# A nanobody against cold shock-like protein CspA

The starting design is a 123-residue nanobody with no reliably predicted way of sitting on its target, the bacterial cold shock-like protein CspA. Every structure and outcome here is computed, and none comes from measurement.

Target sequence: MSNQREFGIVKWFNNDKGFGFISPEAGGKDLFAHYSEISGSGHRSLEENQRVSYIAAAGQKGPQATAIEVA

Starting nanobody: QLQLVESGGGLVQPGGSLRLSCEASGFTDGLSFTGWYRQAPGKQRELVAFILDDGSKKYADSVKGRFTISRDNAKNTVYLQMNSLRPEDTAIYYCAKTVIVSVGDSYEVEEYWGKGTPVTVSS

Here is the predicted structure of the unmutated complex.
């Protein structure tokens, strides 16, 4: 069980649909990123190649990024 | 066979209501997004509403407060309740399902569309 923040790079994010994927810096499977998990106020979007931190959680078909913050 | 079938469209007076249904068949489990789009004659197709498997919802500004997206998992059906309809809501309404599948260490996205259900708002 991990509450540690991990770092990753936004692979891509679709602002219209509100989701995208993050490639973990430590390697391994990409993480699903939903706009509702982006921390902070205002604009809840990510840009390709942004470095982010997150807390990994189990998803339906693999890891999901939660508590996403732009690093 | 993977299919999306829209229903519930028709002719309605301004101020009226319609409930669209999108029944999915042949889809297996997985992370997915179901959305409604619409296309009026001479215009580009535009997003109306989304719902994710976890119940998260997003609406176009033009329909917020008037339209509600919902899901009945037992029936594999997503609904669009359209209230306070206006003539500018006239369009063909399309259901689309975006499915996220794992391929190796990546995710891939597959998108499926229905044939559309026409909605006309006019006296």
């Amino acid at each position: 069980m991990s509450n540690q923040r991990e770092f990753g790079i936004v692979k891509w994010f679709n602002n219209d649909k509100g989701f995208g994927f993050i490639s973990p810096e430590a390697g391994g499977k990409d993480l699903f990123a939903h706009y509702s998990e982006i921390s902070g106020s205002g604009h809840r979007s990510l840009e390709e190649n942004q470095r982010v931190s997150y807390i990994a959680a189990a998803g339906q078909k693999g890891p999901q990024a939660t508590a996403i913050e732009v690093a | 066979q993977l299919q999306l079938v829209e229903s519930g469209g028709g002719l309605v007076q301004p101020g009226g209501s319609l409930r669209l249904s999108c029944e999915a068949s042949g889809f297996t489990d997985g992370l997915s997004f179901t959305g409604w789009y619409r296309q009026a004659p001479g215009k580009q197709r535009e997003l109306v509403a989304f719902i994710l498997d976890d119940g998260s919802k997003k609406y176009a500004d033009s329909v917020k407060g008037r339209f509600t997206i919902s899901r009945d998992n037992a029936k594999n059906t997503v609904y669009l309740q359209m209230n306070s309809l206006r003539p500018e809501d006239t369009a063909i309404y399309y259901c689309a399902k975006t499915v996220i599948v794992s391929v190796g260490d990546s995710y891939e996205v597959e998108e499926y569309w229905g044939k559309g259900t026409p909605v006309t708002v006019s006296s």

Numbering runs sequentially along each chain, and residues belong to the nanobody unless marked as the target's. Each round alters the best design so far, the incumbent, and is compared with it.

## The three binding loops

What follows from threonine in place of Lys57 in CDR2, with phenylalanine in place of Ser102 and tryptophan in place of Tyr107 in CDR3?

Predicted binding is greatly improved, and all three substitutions are kept. A defined pose emerges, with Phe102 against target Lys29, Gly62 and Pro63. Trp107 spreads over target Phe21, Asp30, Phe32, Gly62 and Pro63, hydrogen bonding to that aspartate's backbone. Thr57 makes no consistent contact, so the rings are the likelier contributors, though no substitution is tested alone.

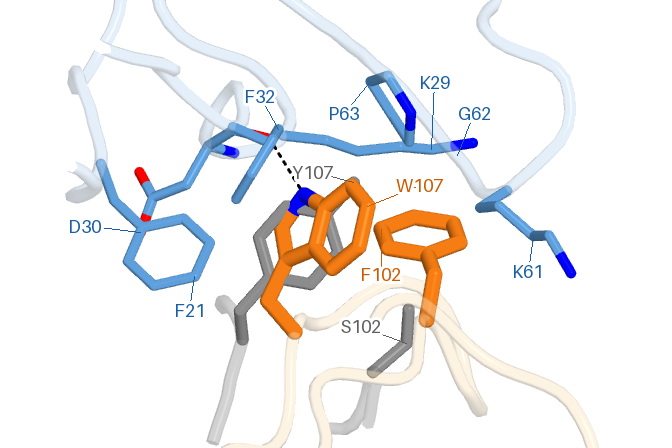
Tryptophan in place of Tyr107 and phenylalanine in place of Ser102, with old side chains gray, new ones orange and target residues, including Phe21, Lys29, Phe32 and Pro63, blue. Here and below, any dashes link polar atoms that lie close in one sampled model; the text goes by what most predictions agree on, which may be fewer bonds.

How does the design fare with phenylalanine in place of Gly30 in CDR1 and tyrosine in place of Leu52 in CDR2?

The pair is predicted to strengthen binding and carries forward. Leu52 met only target Tyr35, whereas Tyr52 also reaches target Lys17, Gly18 and His34 and hydrogen bonds to the backbone of target Asp16 and Lys17. A hydroxyl-tipped ring seems suited to this partly polar patch. Residue 30 just grazes target Lys61 either way.

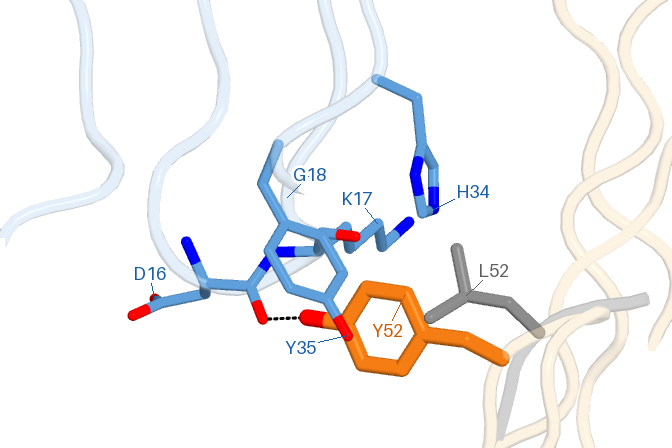
Tyrosine in place of Leu52, with target Asp16, Lys17, Gly18, His34 and Tyr35.

What about isoleucine in place of Leu31 in CDR1, glycine in place of Lys58 in CDR2 and aspartate in place of Thr98 in CDR3?

Predicted binding is improved, giving a new incumbent. Thr98 hydrogen bonded to target Lys17 and touched target Phe19; the negatively charged Asp98 forms a salt bridge with that lysine. Ile31 retains leucine's contacts with target Phe32 and Lys61, while Gly58 gives up hydrogen bonds and a salt bridge to target Asp16. The new charge pair may offset that loss, but the effects cannot be separated.

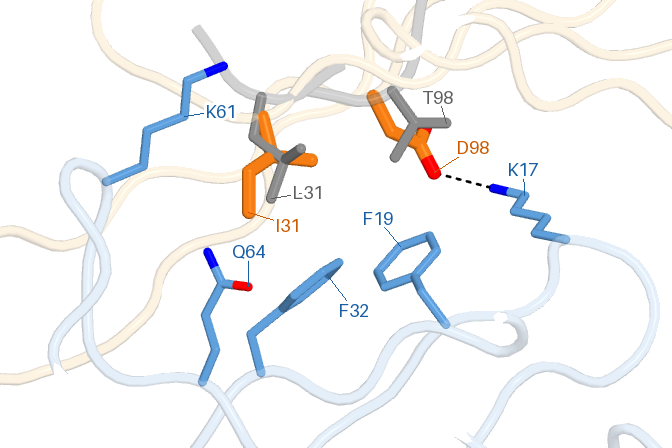
Isoleucine in place of Leu31 and aspartate in place of Thr98, with target Lys17, Phe19, Phe32 and Lys61.

## Around target Tyr35 and Lys29

What happens with arginine in place of Tyr52 and, in CDR3, lysine in place of Asp105?

Predicted binding is reduced, so the incumbent stays. Arg52 still hydrogen bonds to the target backbone but loses tyrosine's packing on target Phe19 and His34. Lys105 replaces a salt bridge to target Lys29 with a like charge that scarcely reaches it. Either change could be responsible.

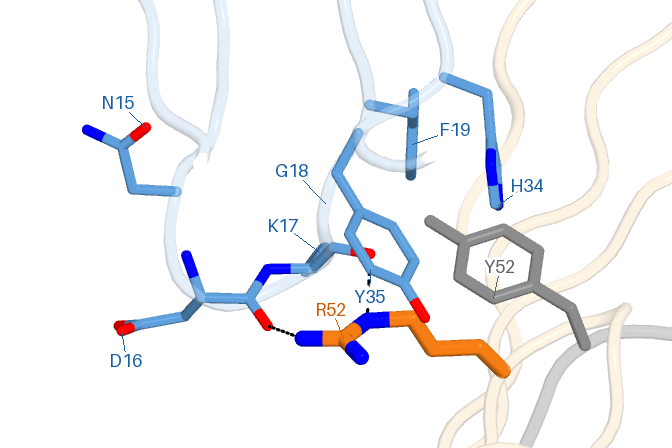
Arginine in place of Tyr52, with target Asp16, Lys17, Phe19, His34 and Tyr35.

What is the effect of glutamate in place of Phe33 in CDR1 and glutamine in place of Asp105?

Together they are predicted to weaken binding greatly and are dropped. Phe33 lay against target Lys17, but Glu33 finds no lasting partner. Gln105 still touches target Lys29, without the salt bridge. Both a ring contact and a charge pair disappear, and this round cannot apportion the cost.

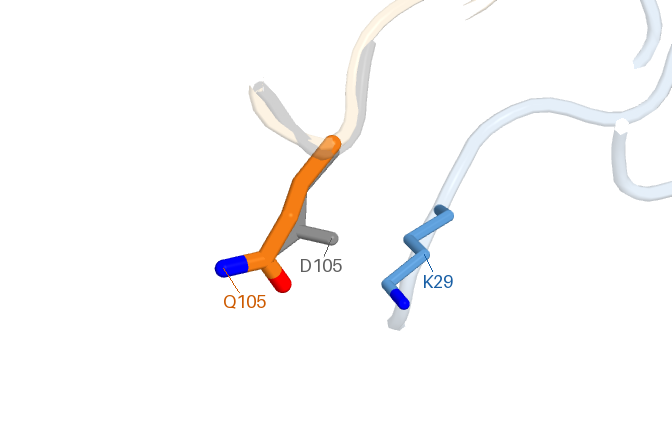
Glutamine in place of Asp105, beside target Lys29.

How do tyrosine in place of Asp29 in CDR1 and alanine in place of Tyr52 compare with the incumbent?

Predicted binding is sharply reduced, and neither is kept. Residue 29 only brushes target Lys61 in both forms. Ala52 loses all of tyrosine's contacts, including those with target Phe19, His34 and Tyr35, making the missing ring the likelier cause.

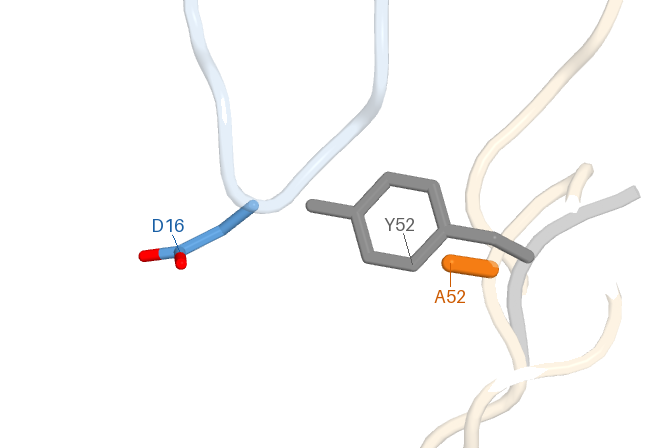
Alanine in place of Tyr52, with target Asp16 and the old binder laid onto the new pose.

## Along target Lys61 to Pro63

What does leucine in place of Trp107 do?

It is predicted to weaken binding, and tryptophan stays. Leucine still meets target Phe21, Asp30 and Phe32 but no longer reaches target Gly62 or Pro63. The broad indole apparently spans two surfaces that a smaller hydrophobic group cannot.

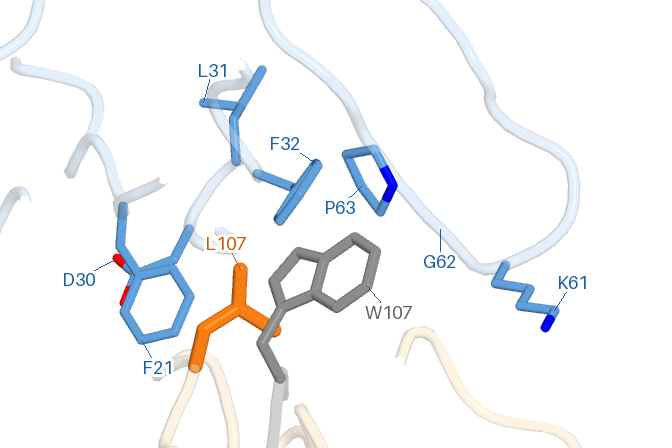
Leucine in place of Trp107, with target Phe21, Asp30, Phe32, Gly62 and Pro63.

And glycine in place of Phe30, restoring the starting residue?

Predicted binding is improved, and this becomes the incumbent. A backbone hydrogen bond to target Lys61 fades to a glancing touch, while framework Leu47 gains contact with target Lys17. The contacts offer no clear explanation, but the result suggests that Tyr52 drove the gain when it arrived alongside Phe30.

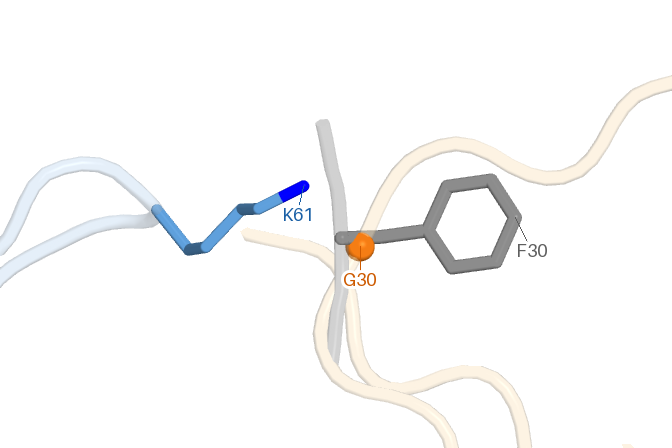
Glycine in place of Phe30, near target Lys61.

What comes of glutamine in place of Phe102?

Predicted binding is greatly reduced, so phenylalanine remains. Of the ring's partners, target Lys29, Gly62 and Pro63, glutamine keeps only the proline. The Asp105 salt bridge and Trp107's hydrogen bond to target Pro63 also vanish, suggesting that the ring helps position its loop.

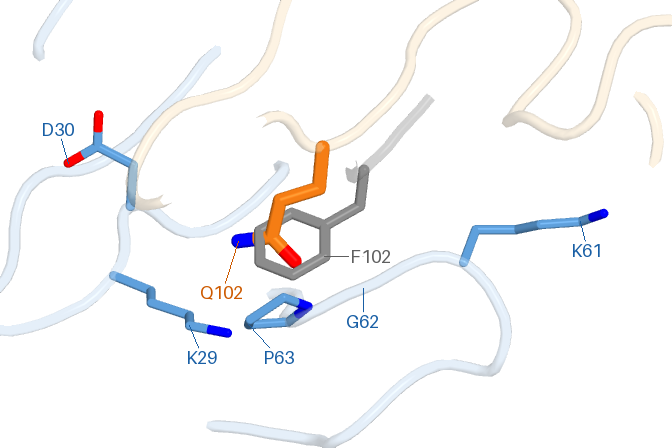
Glutamine in place of Phe102, with target Lys29, Gly62 and Pro63.

## The target's aromatic face

How does the design respond to tyrosine in place of both Asp54 in CDR2 and Val109 in CDR3?

The pair is predicted to weaken binding greatly and is discarded. Asp54 hardly met target His34, while Tyr54 hydrogen bonds to target Gln64. Tyr109 keeps valine's contact with target Phe19 but trades target Phe21 for Trp12. Tyr52 also loses target Tyr35, so the added bulk may disturb the overall fit.

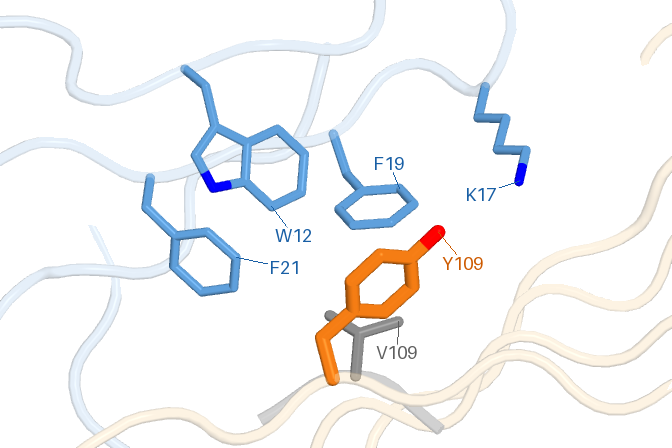
Tyrosine in place of Val109, with target Trp12, Lys17, Phe19 and Phe21.

What about threonine in place of Tyr52?

Predicted binding falls steeply, and the incumbent stands. Threonine merely skims target His34, losing the aromatic packing and the hydrogen bond to target Lys17's backbone. A hydroxyl seems insufficient without the ring's reach and surface.

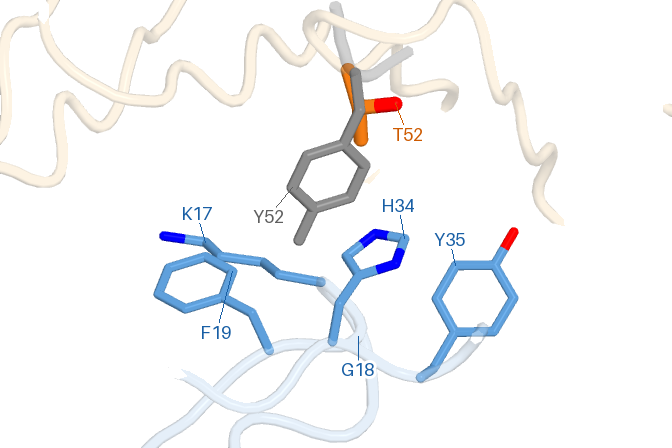
Threonine in place of Tyr52, with target Lys17, Phe19, His34 and Tyr35.

## Beside target Lys29

What does asparagine in place of Asp105 change?

Predicted binding is essentially unchanged, and the incumbent is retained. Similar in shape but neutral, asparagine rests against target Lys29 without a salt bridge. That charge pair therefore seems dispensable, which points to Glu33 as the main problem in its earlier pairing with Gln105.

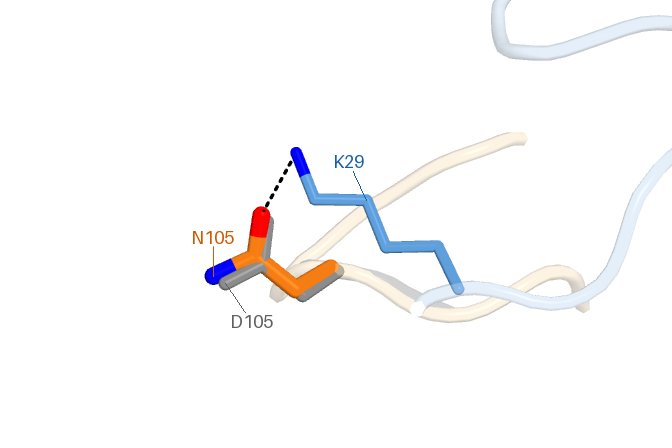
Asparagine in place of Asp105, beside target Lys29.

What results from glutamine in place of Phe33 and tryptophan in place of Phe102?

Predicted binding is much reduced, and both are dropped. Trp102 keeps phenylalanine's partners. Residue 33 switches from target Lys17 to Phe19, and Ile31 loses target Phe32 and Lys61. Disruption of CDR1 is a plausible cause, though the larger ring at 102 may contribute.

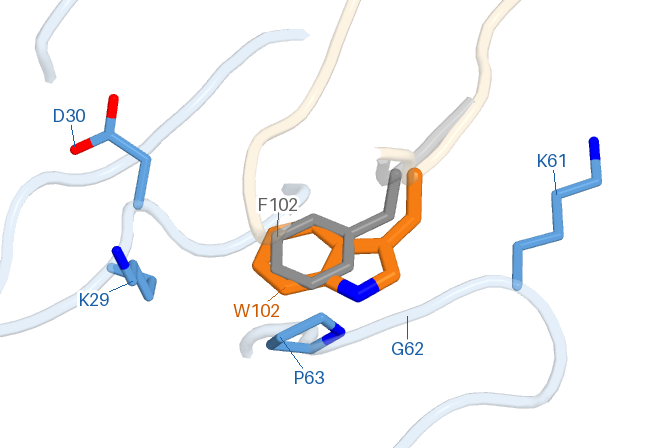
Tryptophan in place of Phe102, with target Lys29, Gly62 and Pro63.

How do isoleucine in place of Thr57, leucine in place of Phe102 and threonine in place of Asp105 fare?

They are predicted to weaken binding, and none carries forward. Ile57 lacks the backbone hydrogen bond that Thr57 now makes to target Tyr35. Leu102 holds target Lys29 but misses target Gly62 and Pro63, while Thr105 exchanges the salt bridge for a backbone hydrogen bond with target Asp30. This fits a preference for a ring at 102 without isolating it.

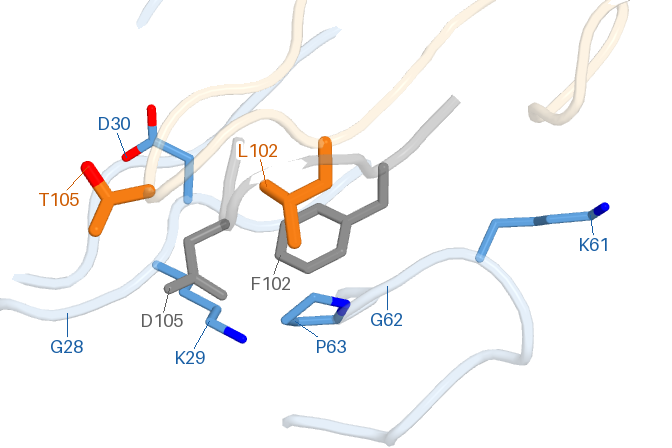
Leucine in place of Phe102 and threonine in place of Asp105, with target Gly28, Lys29, Asp30 and Pro63.

## CDR2 and target Tyr35

What happens with glutamate in place of Phe50 in CDR2?

Predicted binding is greatly reduced, and Phe50 stays. Its ring lay against target Tyr35, whereas glutamate only grazes target Asp16 and Lys17. Neighbouring contacts shift too, with Tyr52 losing target Phe19. A charged group probably cannot supply the aromatic packing that organizes this patch.

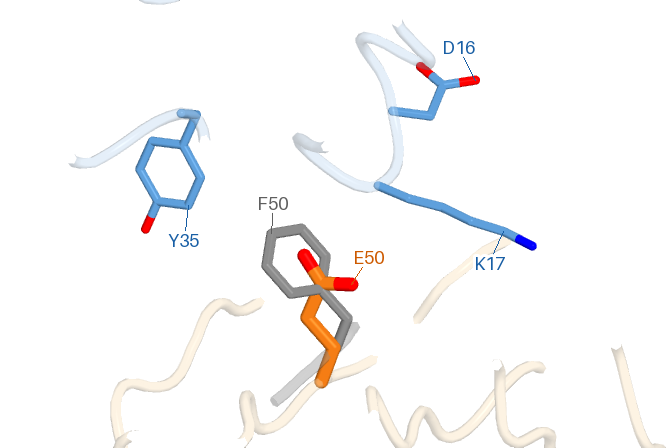
Glutamate in place of Phe50, with target Asp16, Lys17 and Tyr35.

What follows from glutamine in place of Gly30, aspartate in place of Tyr52 and, also in CDR2, asparagine in place of Ser56?

The combination is predicted to weaken binding and is set aside. Residue 30 still just brushes target Lys61, and residue 56 still meets target Tyr35. Asp52 hydrogen bonds to target His34, perhaps compensating in part for tyrosine's lost packing and backbone bond.

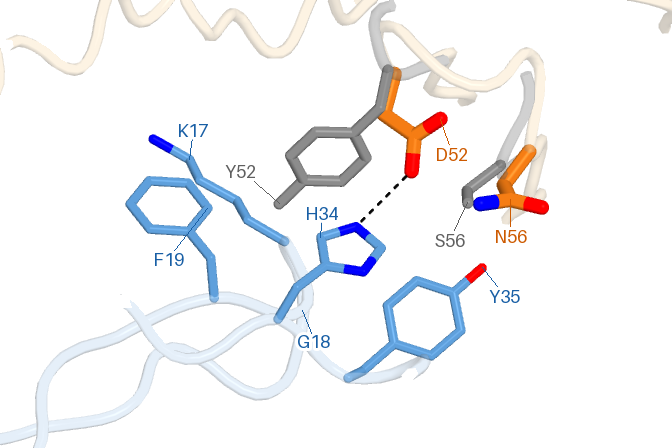
Aspartate in place of Tyr52 and asparagine in place of Ser56, with target Lys17, Phe19, His34 and Tyr35.

## The whole interface

The best design is the incumbent from the eighth round, with a confidently modelled interface and predicted binding far above the start. It carries the new residues Ile31, Tyr52, Thr57, Gly58, Asp98, Phe102 and Trp107.

Final nanobody: QLQLVESGGGLVQPGGSLRLSCEASGFTDGISFTGWYRQAPGKQRELVAFIYDDGSTGYADSVKGRFTISRDNAKNTVYLQMNSLRPEDTAIYYCAKDVIVFVGDSWEVEEYWGKGTPVTVSS

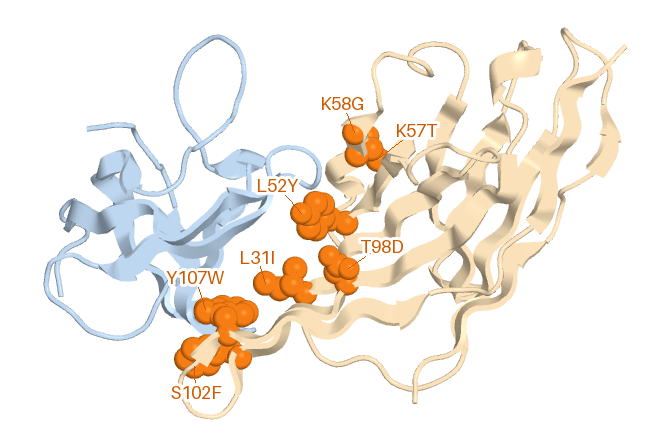
The final complex, with the target pale blue, the binder pale orange and side chains that differ from the start as orange spheres.

The predictions favor aromatic side chains on both sides of CspA's aromatic face. In CDR2, Phe50 meets target Tyr35, and Tyr52 combines packing on target Phe19, His34 and Tyr35 with a hydrogen bond to the target backbone. In CDR3, Phe102 and Trp107 cover target Gly62 and Pro63, with the tryptophan extending to target Phe21 and Phe32. Single substitutions support each of these rings.

Less directly, they favor compact hydrophobic residues between these sides, at Ile31, Ile100 and Val109, along with Phe33 and the acidic Asp98 and Glu111 around target Lys17. That evidence comes only from contacts or combined substitutions. Glycine is preferred to phenylalanine at 30, and asparagine serves about as well as aspartate at 105.

The predictions argue against replacing the key rings with small, aliphatic or flexible polar side chains, and against enlarging 54 and 109 together. For this target, well-fitted aromatic packing appears to count for more than the salt bridge to its Lys29.